On the target, the modelled binder covers a mostly greasy patch built largely from helices, with valine, methionine and phenylalanine side chains at its middle and a few polar or charged groups around them. The target is a flavin reductase from Micromonospora, and the chain shown may be only one domain of it. Flavin reductases use a nicotinamide cofactor to reduce flavins. Every structure here is computed, and the effect of each sequence change is likewise inferred from a structure prediction model's view of the interface, not measured.

Target sequence: MSALVERLLSPPVNPGGRHQPARPSWDCQVCAGPWPCPAGRTELHGTFAGDKVGLSMHMGVVLHLAVHEISPDVDGQLFGRFVTWTR

Starting binder sequence: HPLEKILEFLKLIKKLGIKTFAPNLDFIIDQLDDLSPEQREEVQTAFDLVKEEGKVDEAIEIIKKLKKQ

This is the structural model for those sequences.
């Protein structure tokens, strides 16, 4: 297993950040709203240092984890929640 | 380098399964600013091979070729 896959699949999903999701709800432990919350998104942008493509890939892997725990993904809303804000 | 990141992502998809990541591929191609129109078409071809035919190894070879240019 590559170190990249292990890194992306290991907790915490917000490396170095304060705003982590609670499992299995995926609500933010700090804000109590849906994670990634606004502050969590800011932390992730900072961690990835403007590497939006890398961030979108990271968030795709995180979505892969979340999709098994969150209620069925109606209308594809989870891709928007987890990935499209990385733009 | 975006082609190197794409290469690593394709290798990851091969290990994890393709279906969940199809929307990521469409999203990624829209963000690639540094590619010529010809390179963008090659990346689109590679991504279509993954999405439509599951041919991840062929897609990887296309990206490797582009990276060498």
């Amino acid at each position: 297993m590559s170190a990249l896959v292990e890194r992306l699949l290991s907790p915490p999903v917000n490396p170095g950040g304060r705003h982590q999701p609670a499992r299995p709800s995926w609500d933010c432990q700090v804000c109590a709203g849906p994670w990634p919350c606004p502050a969590g998104r800011t932390e992730l942008h900072g961690t990835f240092a403007g590497d939006k493509v890398g961030l979108s890939m990271h968030m795709g892997v995180v979505l892969h984890l979340a999709v098994h725990e969150i209620s069925p993904d109606v209308d594809g809303q989870l891709f928007g929640r987890f990935v499209t804000w990385t733009r | 380098h975006p082609l190197e990141k794409i290469l690593e992502f394709l290798k990851l998809i091969k290990k994890l399964g393709i279906k969940t990541f199809a929307p990521n591929l469409d999203f990624i191609i829209d963000q690639l600013d540094d590619l010529s129109p010809e390179q963008r078409e090659e990346v689109q071809t590679a991504f279509d091979l993954v999405k439509e035919e599951g041919k991840v190894d062929e897609a990887i070879e296309i990206i490797k070729k582009l990276k060498k240019q």

Two binder helices do most of the work in the starting model. From helix 1, K5 forms a salt bridge with the target's D51 and also touches the target's M57, which F9 meets too, while L12 reaches the target's V5. T20, in the loop after helix 1, lies against the target's H64. From helix 2, F21 covers the target's G60, V61 and H64, P23 rests on the target's F79, and I28 adds another contact to M57. N24 touches F79 and hydrogen-bonds to the backbone of the target's S56. F27 has the widest reach, meeting S56, F79, V83, T84 and R87 of the target.

What happens to the starting design when F27, on helix 2, takes the swap F27Y, which keeps the ring and adds a hydroxyl?

Prediction: F27Y is predicted to weaken binding. The phenylalanine sits among the target's S56, F79, V83, T84 and R87, but the model does not place the tyrosine with confidence, so its new contacts cannot be read. One possible reason is size, since tyrosine is slightly larger and the ring it replaces already has close neighbours. F27 stays in the best design so far.

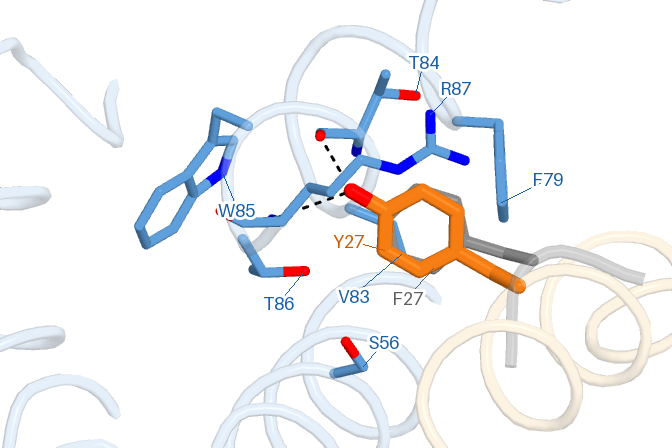
F27Y, with the old binder side chain in gray, the new one in orange and target residues including S56, F79, V83 and R87 in blue. Each close-up shows one of several predicted models, with close polar atoms joined by dashes; the description keeps to bonds found in a majority of the models.

Suppose instead that E8, on helix 1, becomes a small, uncharged residue through the swap E8A. Which way does the prediction move?

Prediction: Predicted binding is improved. The glutamate only grazes the target's L4, and the alanine has no lasting contact with the target at all, so little is given up. The gain may come from removing a charge that sat beside a greasy leucine. The variant becomes the best design so far, and A8 is carried forward.

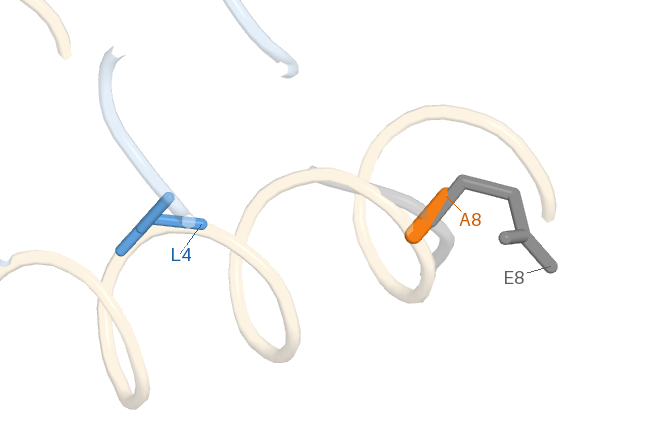
E8A on binder helix 1, drawn with the target's L4.

L12 also lies on helix 1. How does the design respond to L12M, which trades one greasy side chain for a longer, more flexible one?

Prediction: This swap is predicted to weaken binding. In the current model L12 lightly touches the target's V61, and M12 does the same, so the listed contacts do not explain the drop. L12 is kept.

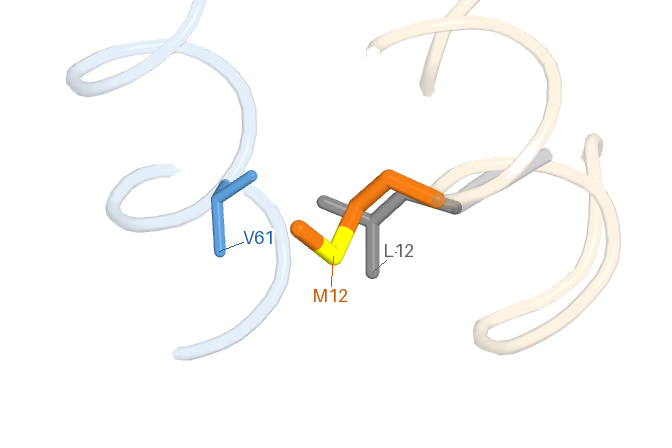
L12M on binder helix 1, drawn with the target's V61.

In the loop between the first two helices, T20S removes a single methyl group and keeps the hydroxyl. How much can so small a swap matter?

Prediction: Predicted binding is greatly reduced. T20 touches the target's L63 and H64 and hydrogen-bonds to H64, whereas S20 keeps no lasting contact with the target. I18 of the binder moves onto H64, but this evidently does not make up the difference in the prediction. The missing methyl probably matters because it gave the side chain some greasy surface to set against the target. T20 remains.

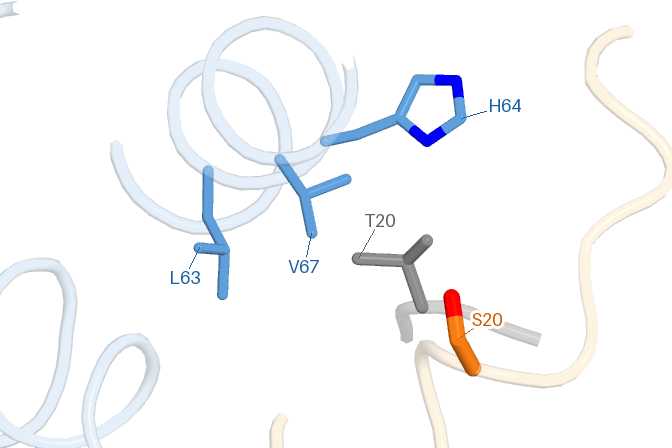
T20S in the binder loop, drawn with the target's L63, H64 and V67.

F21 opens helix 2. What does the swap F21N do, putting a smaller, polar side chain where a ring had been?

Prediction: F21N is predicted to weaken binding by a large margin. The phenylalanine covers the target's G60, V61 and H64, while the asparagine only brushes G60. Nearby, L16 leaves H64, and N24 loses both its hydrogen bond to the backbone of S56 and its contact with F79. Some contacts do appear: K5 touches D51, I18 reaches H64, and Q31 hydrogen-bonds to S56. A likely reading is that a small polar group cannot replace the greasy surface of the ring. The best design so far keeps F21.

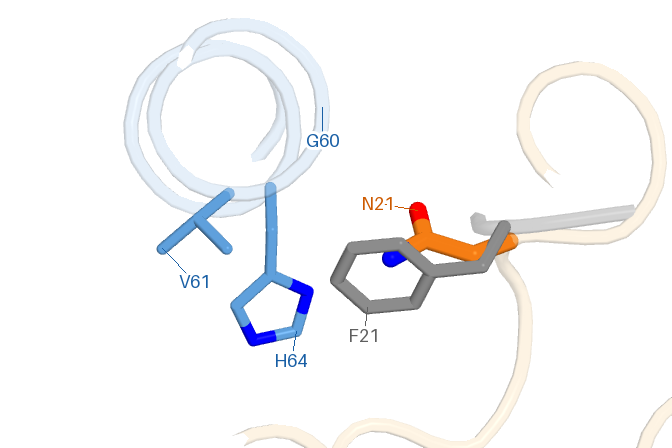
F21N at the start of binder helix 2, drawn with the target's G60, V61 and H64.

One helical turn further along, N24M exchanges a polar side chain for a longer, greasy one. Does this part of the target favor it?

Prediction: Predicted binding is reduced. N24 hydrogen-bonds to the backbone of the target's S56 and touches F79. M24 gives up that hydrogen bond but touches S56, G60 and F79, and L12 and K15 of the binder find new contacts with the target's L9, L12 with V61 as well. Meanwhile K5 and I28 both lose the target's M57. The larger side chain may disturb its surroundings, so that contacts gained in one place are paid for in another. N24 stays.

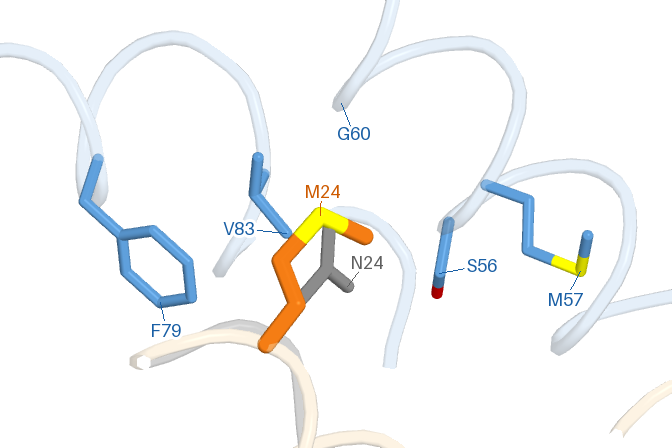
N24M on binder helix 2, drawn with target residues including S56, G60 and F79.

Back on helix 1, F9I keeps the side chain greasy but takes away its ring. What is the expected effect?

Prediction: Binding is predicted to weaken greatly. F9 lies against the target's M57, and the model gives no reliable position for I9. Isoleucine is smaller than phenylalanine, so it may fill less of the space beside M57. F9 is retained.

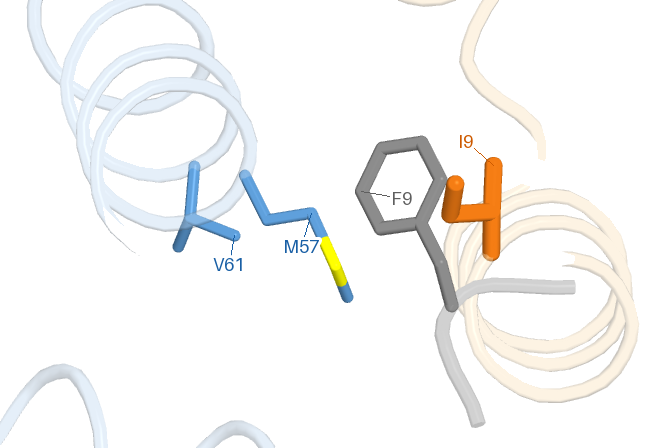
F9I on binder helix 1, drawn with the target's M57 and V61.

Now return to position 21 with F21I, a swap that stays greasy but is smaller and has no ring. Is greasy character enough here?

Prediction: It does not appear to be, because predicted binding is greatly reduced. I21 keeps the contact with the target's G60 but loses those F21 made with V61 and H64. L16 also leaves H64, although I18 arrives there. Isoleucine's smaller size is the plainest explanation for the lost coverage. The best design so far is unchanged.

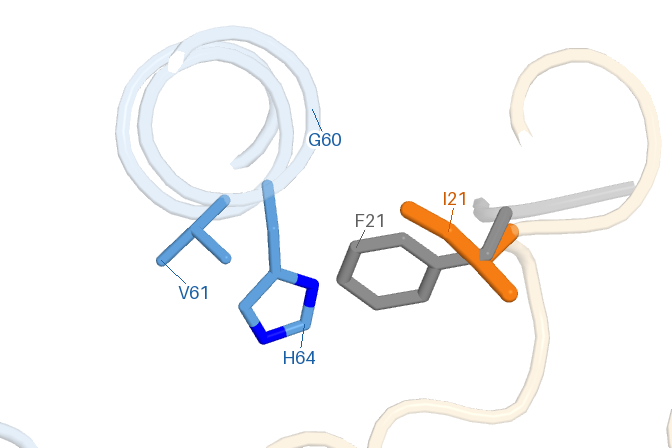
F21I at the start of binder helix 2, drawn with the target's G60, V61 and H64.

Some variants carry several swaps at once. This one combines K5N and F9Y on helix 1 with F27H and Q31E on helix 2. What does the combination do?

Prediction: Together the four are predicted to weaken binding by a wide margin. The positions matter in the current model: K5 pairs with the target's D51 and touches M57, F9 also meets M57, F27 spans S56 to R87, and Q31 grazes V53 and R87. None of the four new side chains is placed with confidence. Replacing K5 removes the positive charge that pairs with D51, which may contribute, but the blame cannot be divided among the swaps. All four original residues stay.

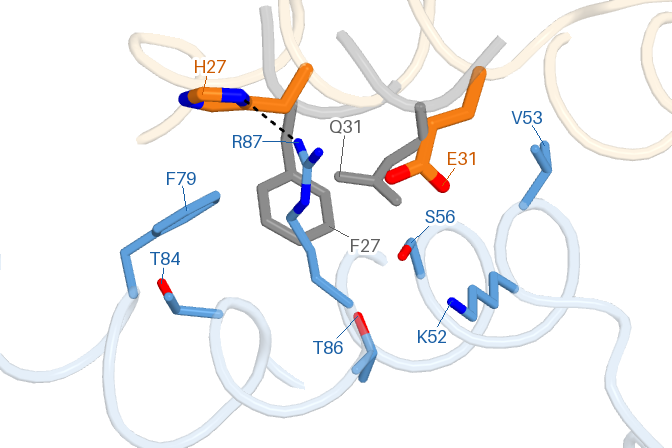
F27H and Q31E on binder helix 2, drawn with target residues including K52, V53, S56, F79 and R87.

Another variant makes four swaps along the greasy face: L12E and L16N on helix 1, F21V and P23H on helix 2. How does it fare?

Prediction: Predicted binding is greatly reduced. Before the change, L12 lightly touches the target's V61, L16 rests on H64, F21 covers G60, V61 and H64, and P23 meets F79. No confident position is available for any replacement. The set brings a charge and other polar groups to a largely greasy surface, a plausible reason for the loss, though no single swap can be held responsible. None is carried forward.

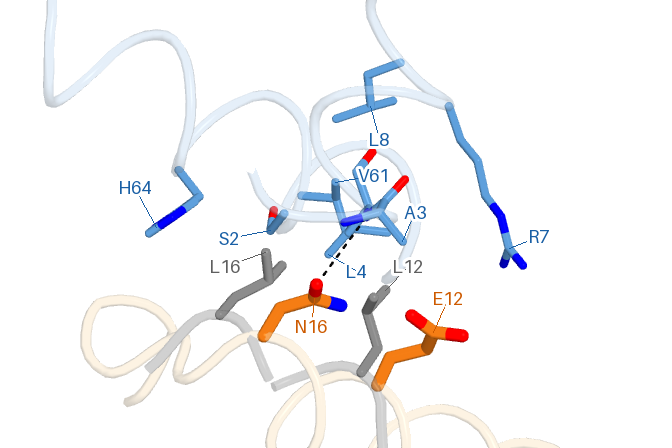
L16N and L12E on binder helix 1, drawn with target residues including L4, V61 and H64.

I28, on helix 2, is greasy and of middling size. What follows from I28R, which makes it long and positively charged?

Prediction: I28R is predicted to weaken binding greatly. The isoleucine rests on the target's M57, and the arginine has no dependable position in the model. A charge is likely to be poorly suited to a spot beside a greasy methionine. I28 holds its place.

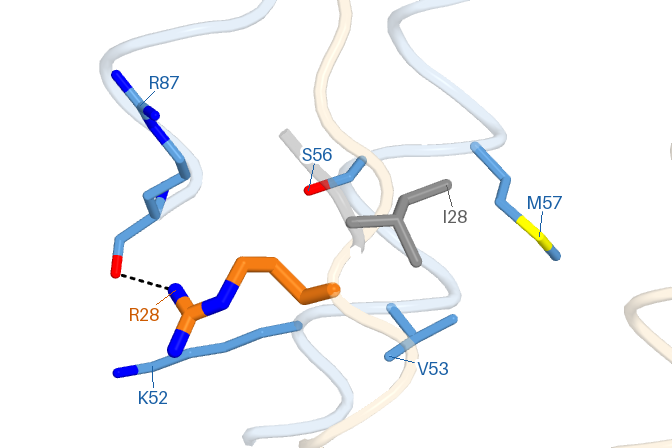
I28R on binder helix 2, drawn with target residues including V53, S56, M57 and R87.

Position 21 can also be tested with F21M, a long, flexible and greasy side chain. Does length stand in for the ring?

Prediction: Not fully, since predicted binding is reduced, though the loss is smaller than the one predicted for F21N or F21I. M21 keeps the target's G60 but not V61 or H64, and L16 again lets go of H64. I18 reaches H64, and Q31 gains a hydrogen bond to S56. Methionine's length may recover part of the lost bulk without matching the broad ring. F21 is kept.

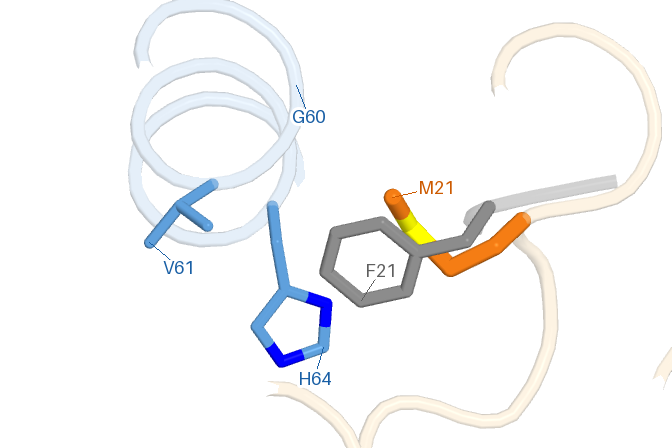
F21M at the start of binder helix 2, drawn with the target's G60, V61 and H64.

What if the ring at 21 grows instead? Here F21W comes with K15N on helix 1 and with F27K and I28M on helix 2.

Prediction: For this combination, predicted binding is greatly reduced. K15 only grazes the target's L4, but F21, F27 and I28 together touch much of the interface, from H64 through M57 to R87. The model settles none of the four new side chains. It is therefore unclear whether tryptophan would suit position 21 by itself, or which swap costs the most. The best design so far stands.

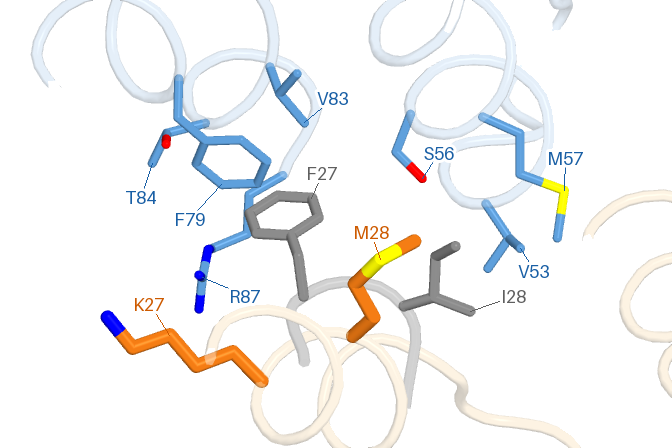
F27K and I28M, with the variant laid onto the earlier design's pose, drawn with target residues including S56, M57, F79 and R87.

A further set joins K15N on helix 1, F21M and F27Y on helix 2, and L32V in the loop that follows. What does the model make of it?

Prediction: The set is predicted to weaken binding by a large margin. F21M and F27Y were each predicted to weaken binding when made alone, so a loss is no surprise. K15 and L32 have only light contacts, with the target's L4 and V53 respectively. None of the replacements has a reliable position, so the contacts cannot show how the effects combine. No swap is adopted.

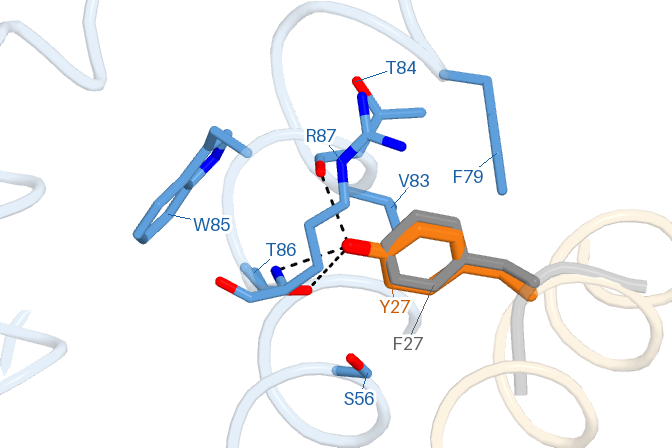
F27Y on binder helix 2, drawn with target residues including S56, F79, V83, W85 and R87.

Position 24 has so far been asparagine or methionine. What does N24T do, with a smaller side chain that is part greasy and part polar?

Prediction: This time predicted binding is improved. The hydrogen bond from N24 to the backbone of S56 is gone, and T24 makes only light contacts with the target's S56, G60, F79 and V83. Q31, further along helix 2, now hydrogen-bonds to S56. A compact side chain may simply suit this position better than the larger methionine, even though it holds the target less firmly than asparagine did. The variant becomes the best design so far, with T24 joining A8.

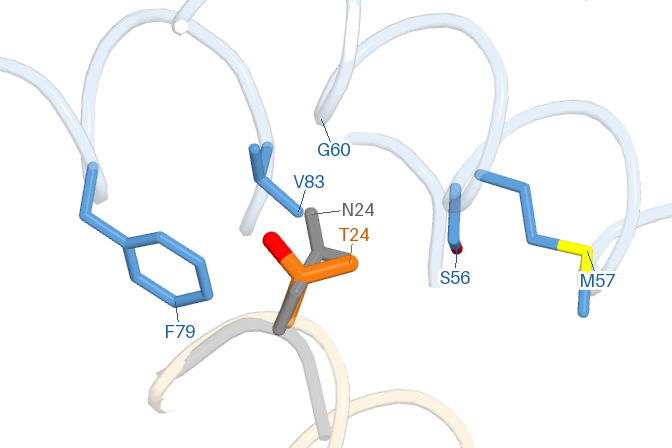
N24T on binder helix 2, drawn with target residues including S56, G60, F79 and V83.

With T24 in place, F27Q swaps the wide-reaching ring for a polar side chain. Is the ring essential at this position?

Prediction: Apparently not, as predicted binding is unchanged. Q27 hydrogen-bonds to the target's S56, T86 and R87 and to the backbone of V83, while still touching F79, V83 and R87. L16 gains V61 and Q31 gains a hydrogen bond to the backbone of K52, but L32 loses V53. The new polar contacts may offset the lost ring. With no net gain, F27 stays for now.

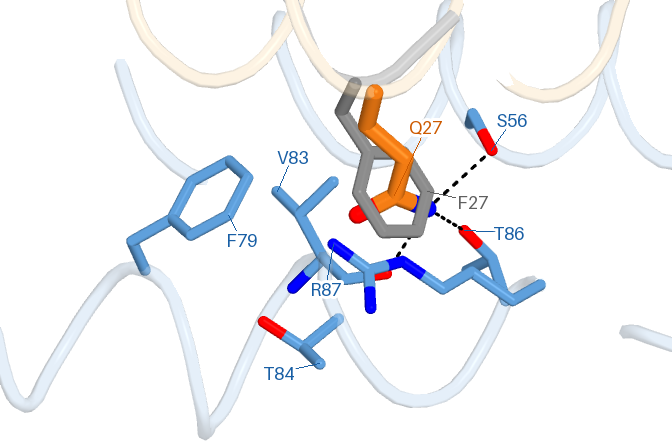
F27Q on binder helix 2, drawn with target residues including S56, F79, V83, T86 and R87.

Next to the start of helix 2, P23M replaces a compact, rigid residue with a long, flexible one. What changes?

Prediction: Predicted binding is about the same. P23 rests on the target's F79, and so does M23. Both side chains are greasy, which may be why either serves beside this phenylalanine. The best design so far keeps P23.

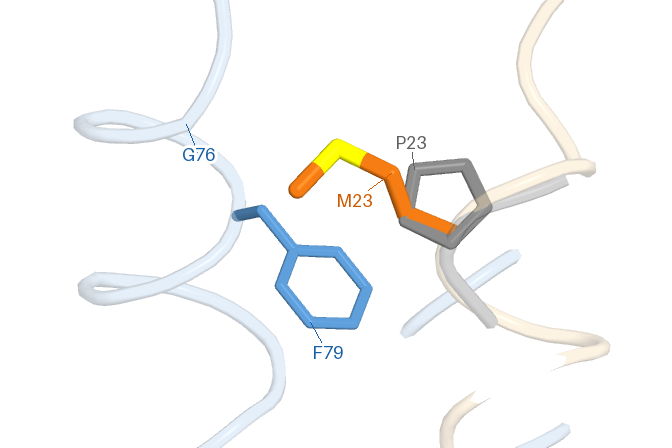
P23M on binder helix 2, drawn with the target's G76 and F79.

F27Q now returns in company, with P2T and K15E on helix 1 and P23R on helix 2. Does the group behave differently from F27Q alone?

Prediction: Yes, the group is predicted to strengthen binding. Q27 again hydrogen-bonds to the target's S56 and T86 and to the backbone of V83, and touches V83 and R87. R23 keeps the contact with F79 that P23 had, E15 lightly touches the target's S2, and position 2 has no lasting contact before or after. Q31 gains a hydrogen bond to the backbone of K52, while L32 leaves V53. Since F27Q alone left the prediction level, the gain seems to need something else in the set, but P2T, K15E and P23R were not separated. All four swaps enter the best design so far.

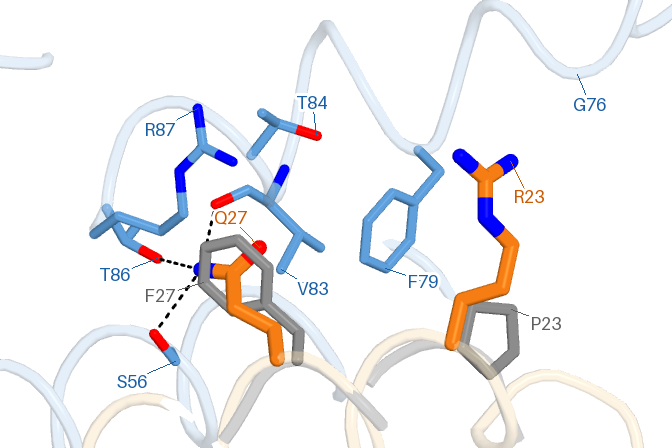
F27Q and P23R on binder helix 2, drawn with target residues including S56, F79, V83, T86 and R87.

Finally, consider helix 4, where E61A removes a charge. Does it register at the interface?

Prediction: Predicted binding is unchanged. Neither E61 nor A61 has a lasting contact with the target, so a flat result is what one might expect. E61 stays.

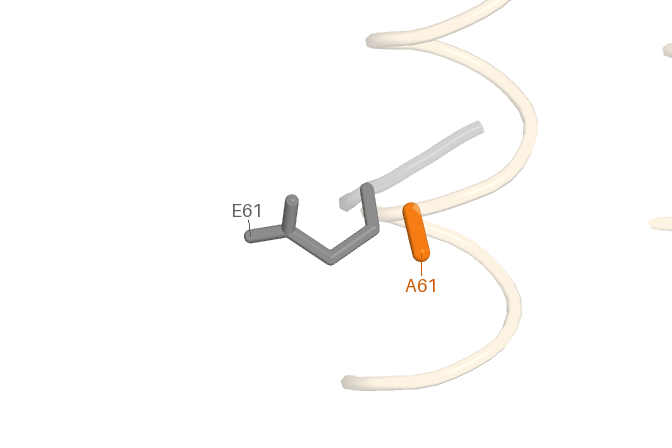
E61A on binder helix 4, where no target residue is close enough to be drawn.

The overall best is therefore the variant that added P2T, K15E, P23R and F27Q to E8A and N24T. Its predicted binding is far stronger than that of the starting design, and the model is confident of its interface.

Final binder sequence: HTLEKILAFLKLIKELGIKTFARTLDQIIDQLDDLSPEQREEVQTAFDLVKEEGKVDEAIEIIKKLKKQ

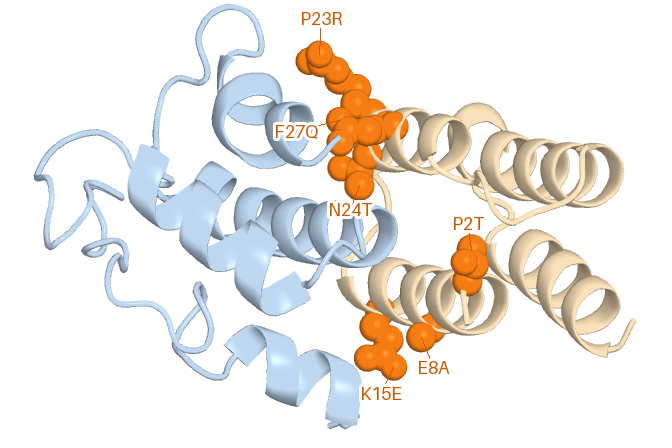
The whole final complex, with the target in pale blue, the binder in pale orange and the side chains that differ from the start as orange spheres.

What does this target want from a binder? The predictions favor a greasy core with polar contacts at chosen points. Position 21 is the clearest case. Phenylalanine there covers the target's G60, V61 and H64, and asparagine, isoleucine and methionine were each predicted to be worse, with methionine the least costly. Valine and tryptophan appeared only in combinations, so they remain unresolved. Around the target's M57, the predictions favor phenylalanine over isoleucine at position 9, and isoleucine over arginine at position 28. Threonine at position 20 is favored over serine, and it hydrogen-bonds to the target's H64 in the final model.

Other positions call for a more particular fit. At 24, compact threonine is favored over both asparagine and methionine. At 27, phenylalanine and glutamine come out level when compared directly, and glutamine can hydrogen-bond to S56, T86 and the backbone of V83, whereas tyrosine is disfavored. Position 23 is more forgiving: methionine matches proline beside F79, and arginine is accepted within an improved set. Leucine is preferred to methionine at 12, for reasons the contacts do not show, and alanine to glutamate at 8, near L4.

K5, paired with D51, and L16, against H64, look worth keeping, but they were changed only alongside other residues, so the evidence is indirect. The predictions advise against shrinking the side chains at 9 and 21, placing a charge at 28, or judging a swap by new contacts alone, since several variants gained some and were still predicted to bind less well.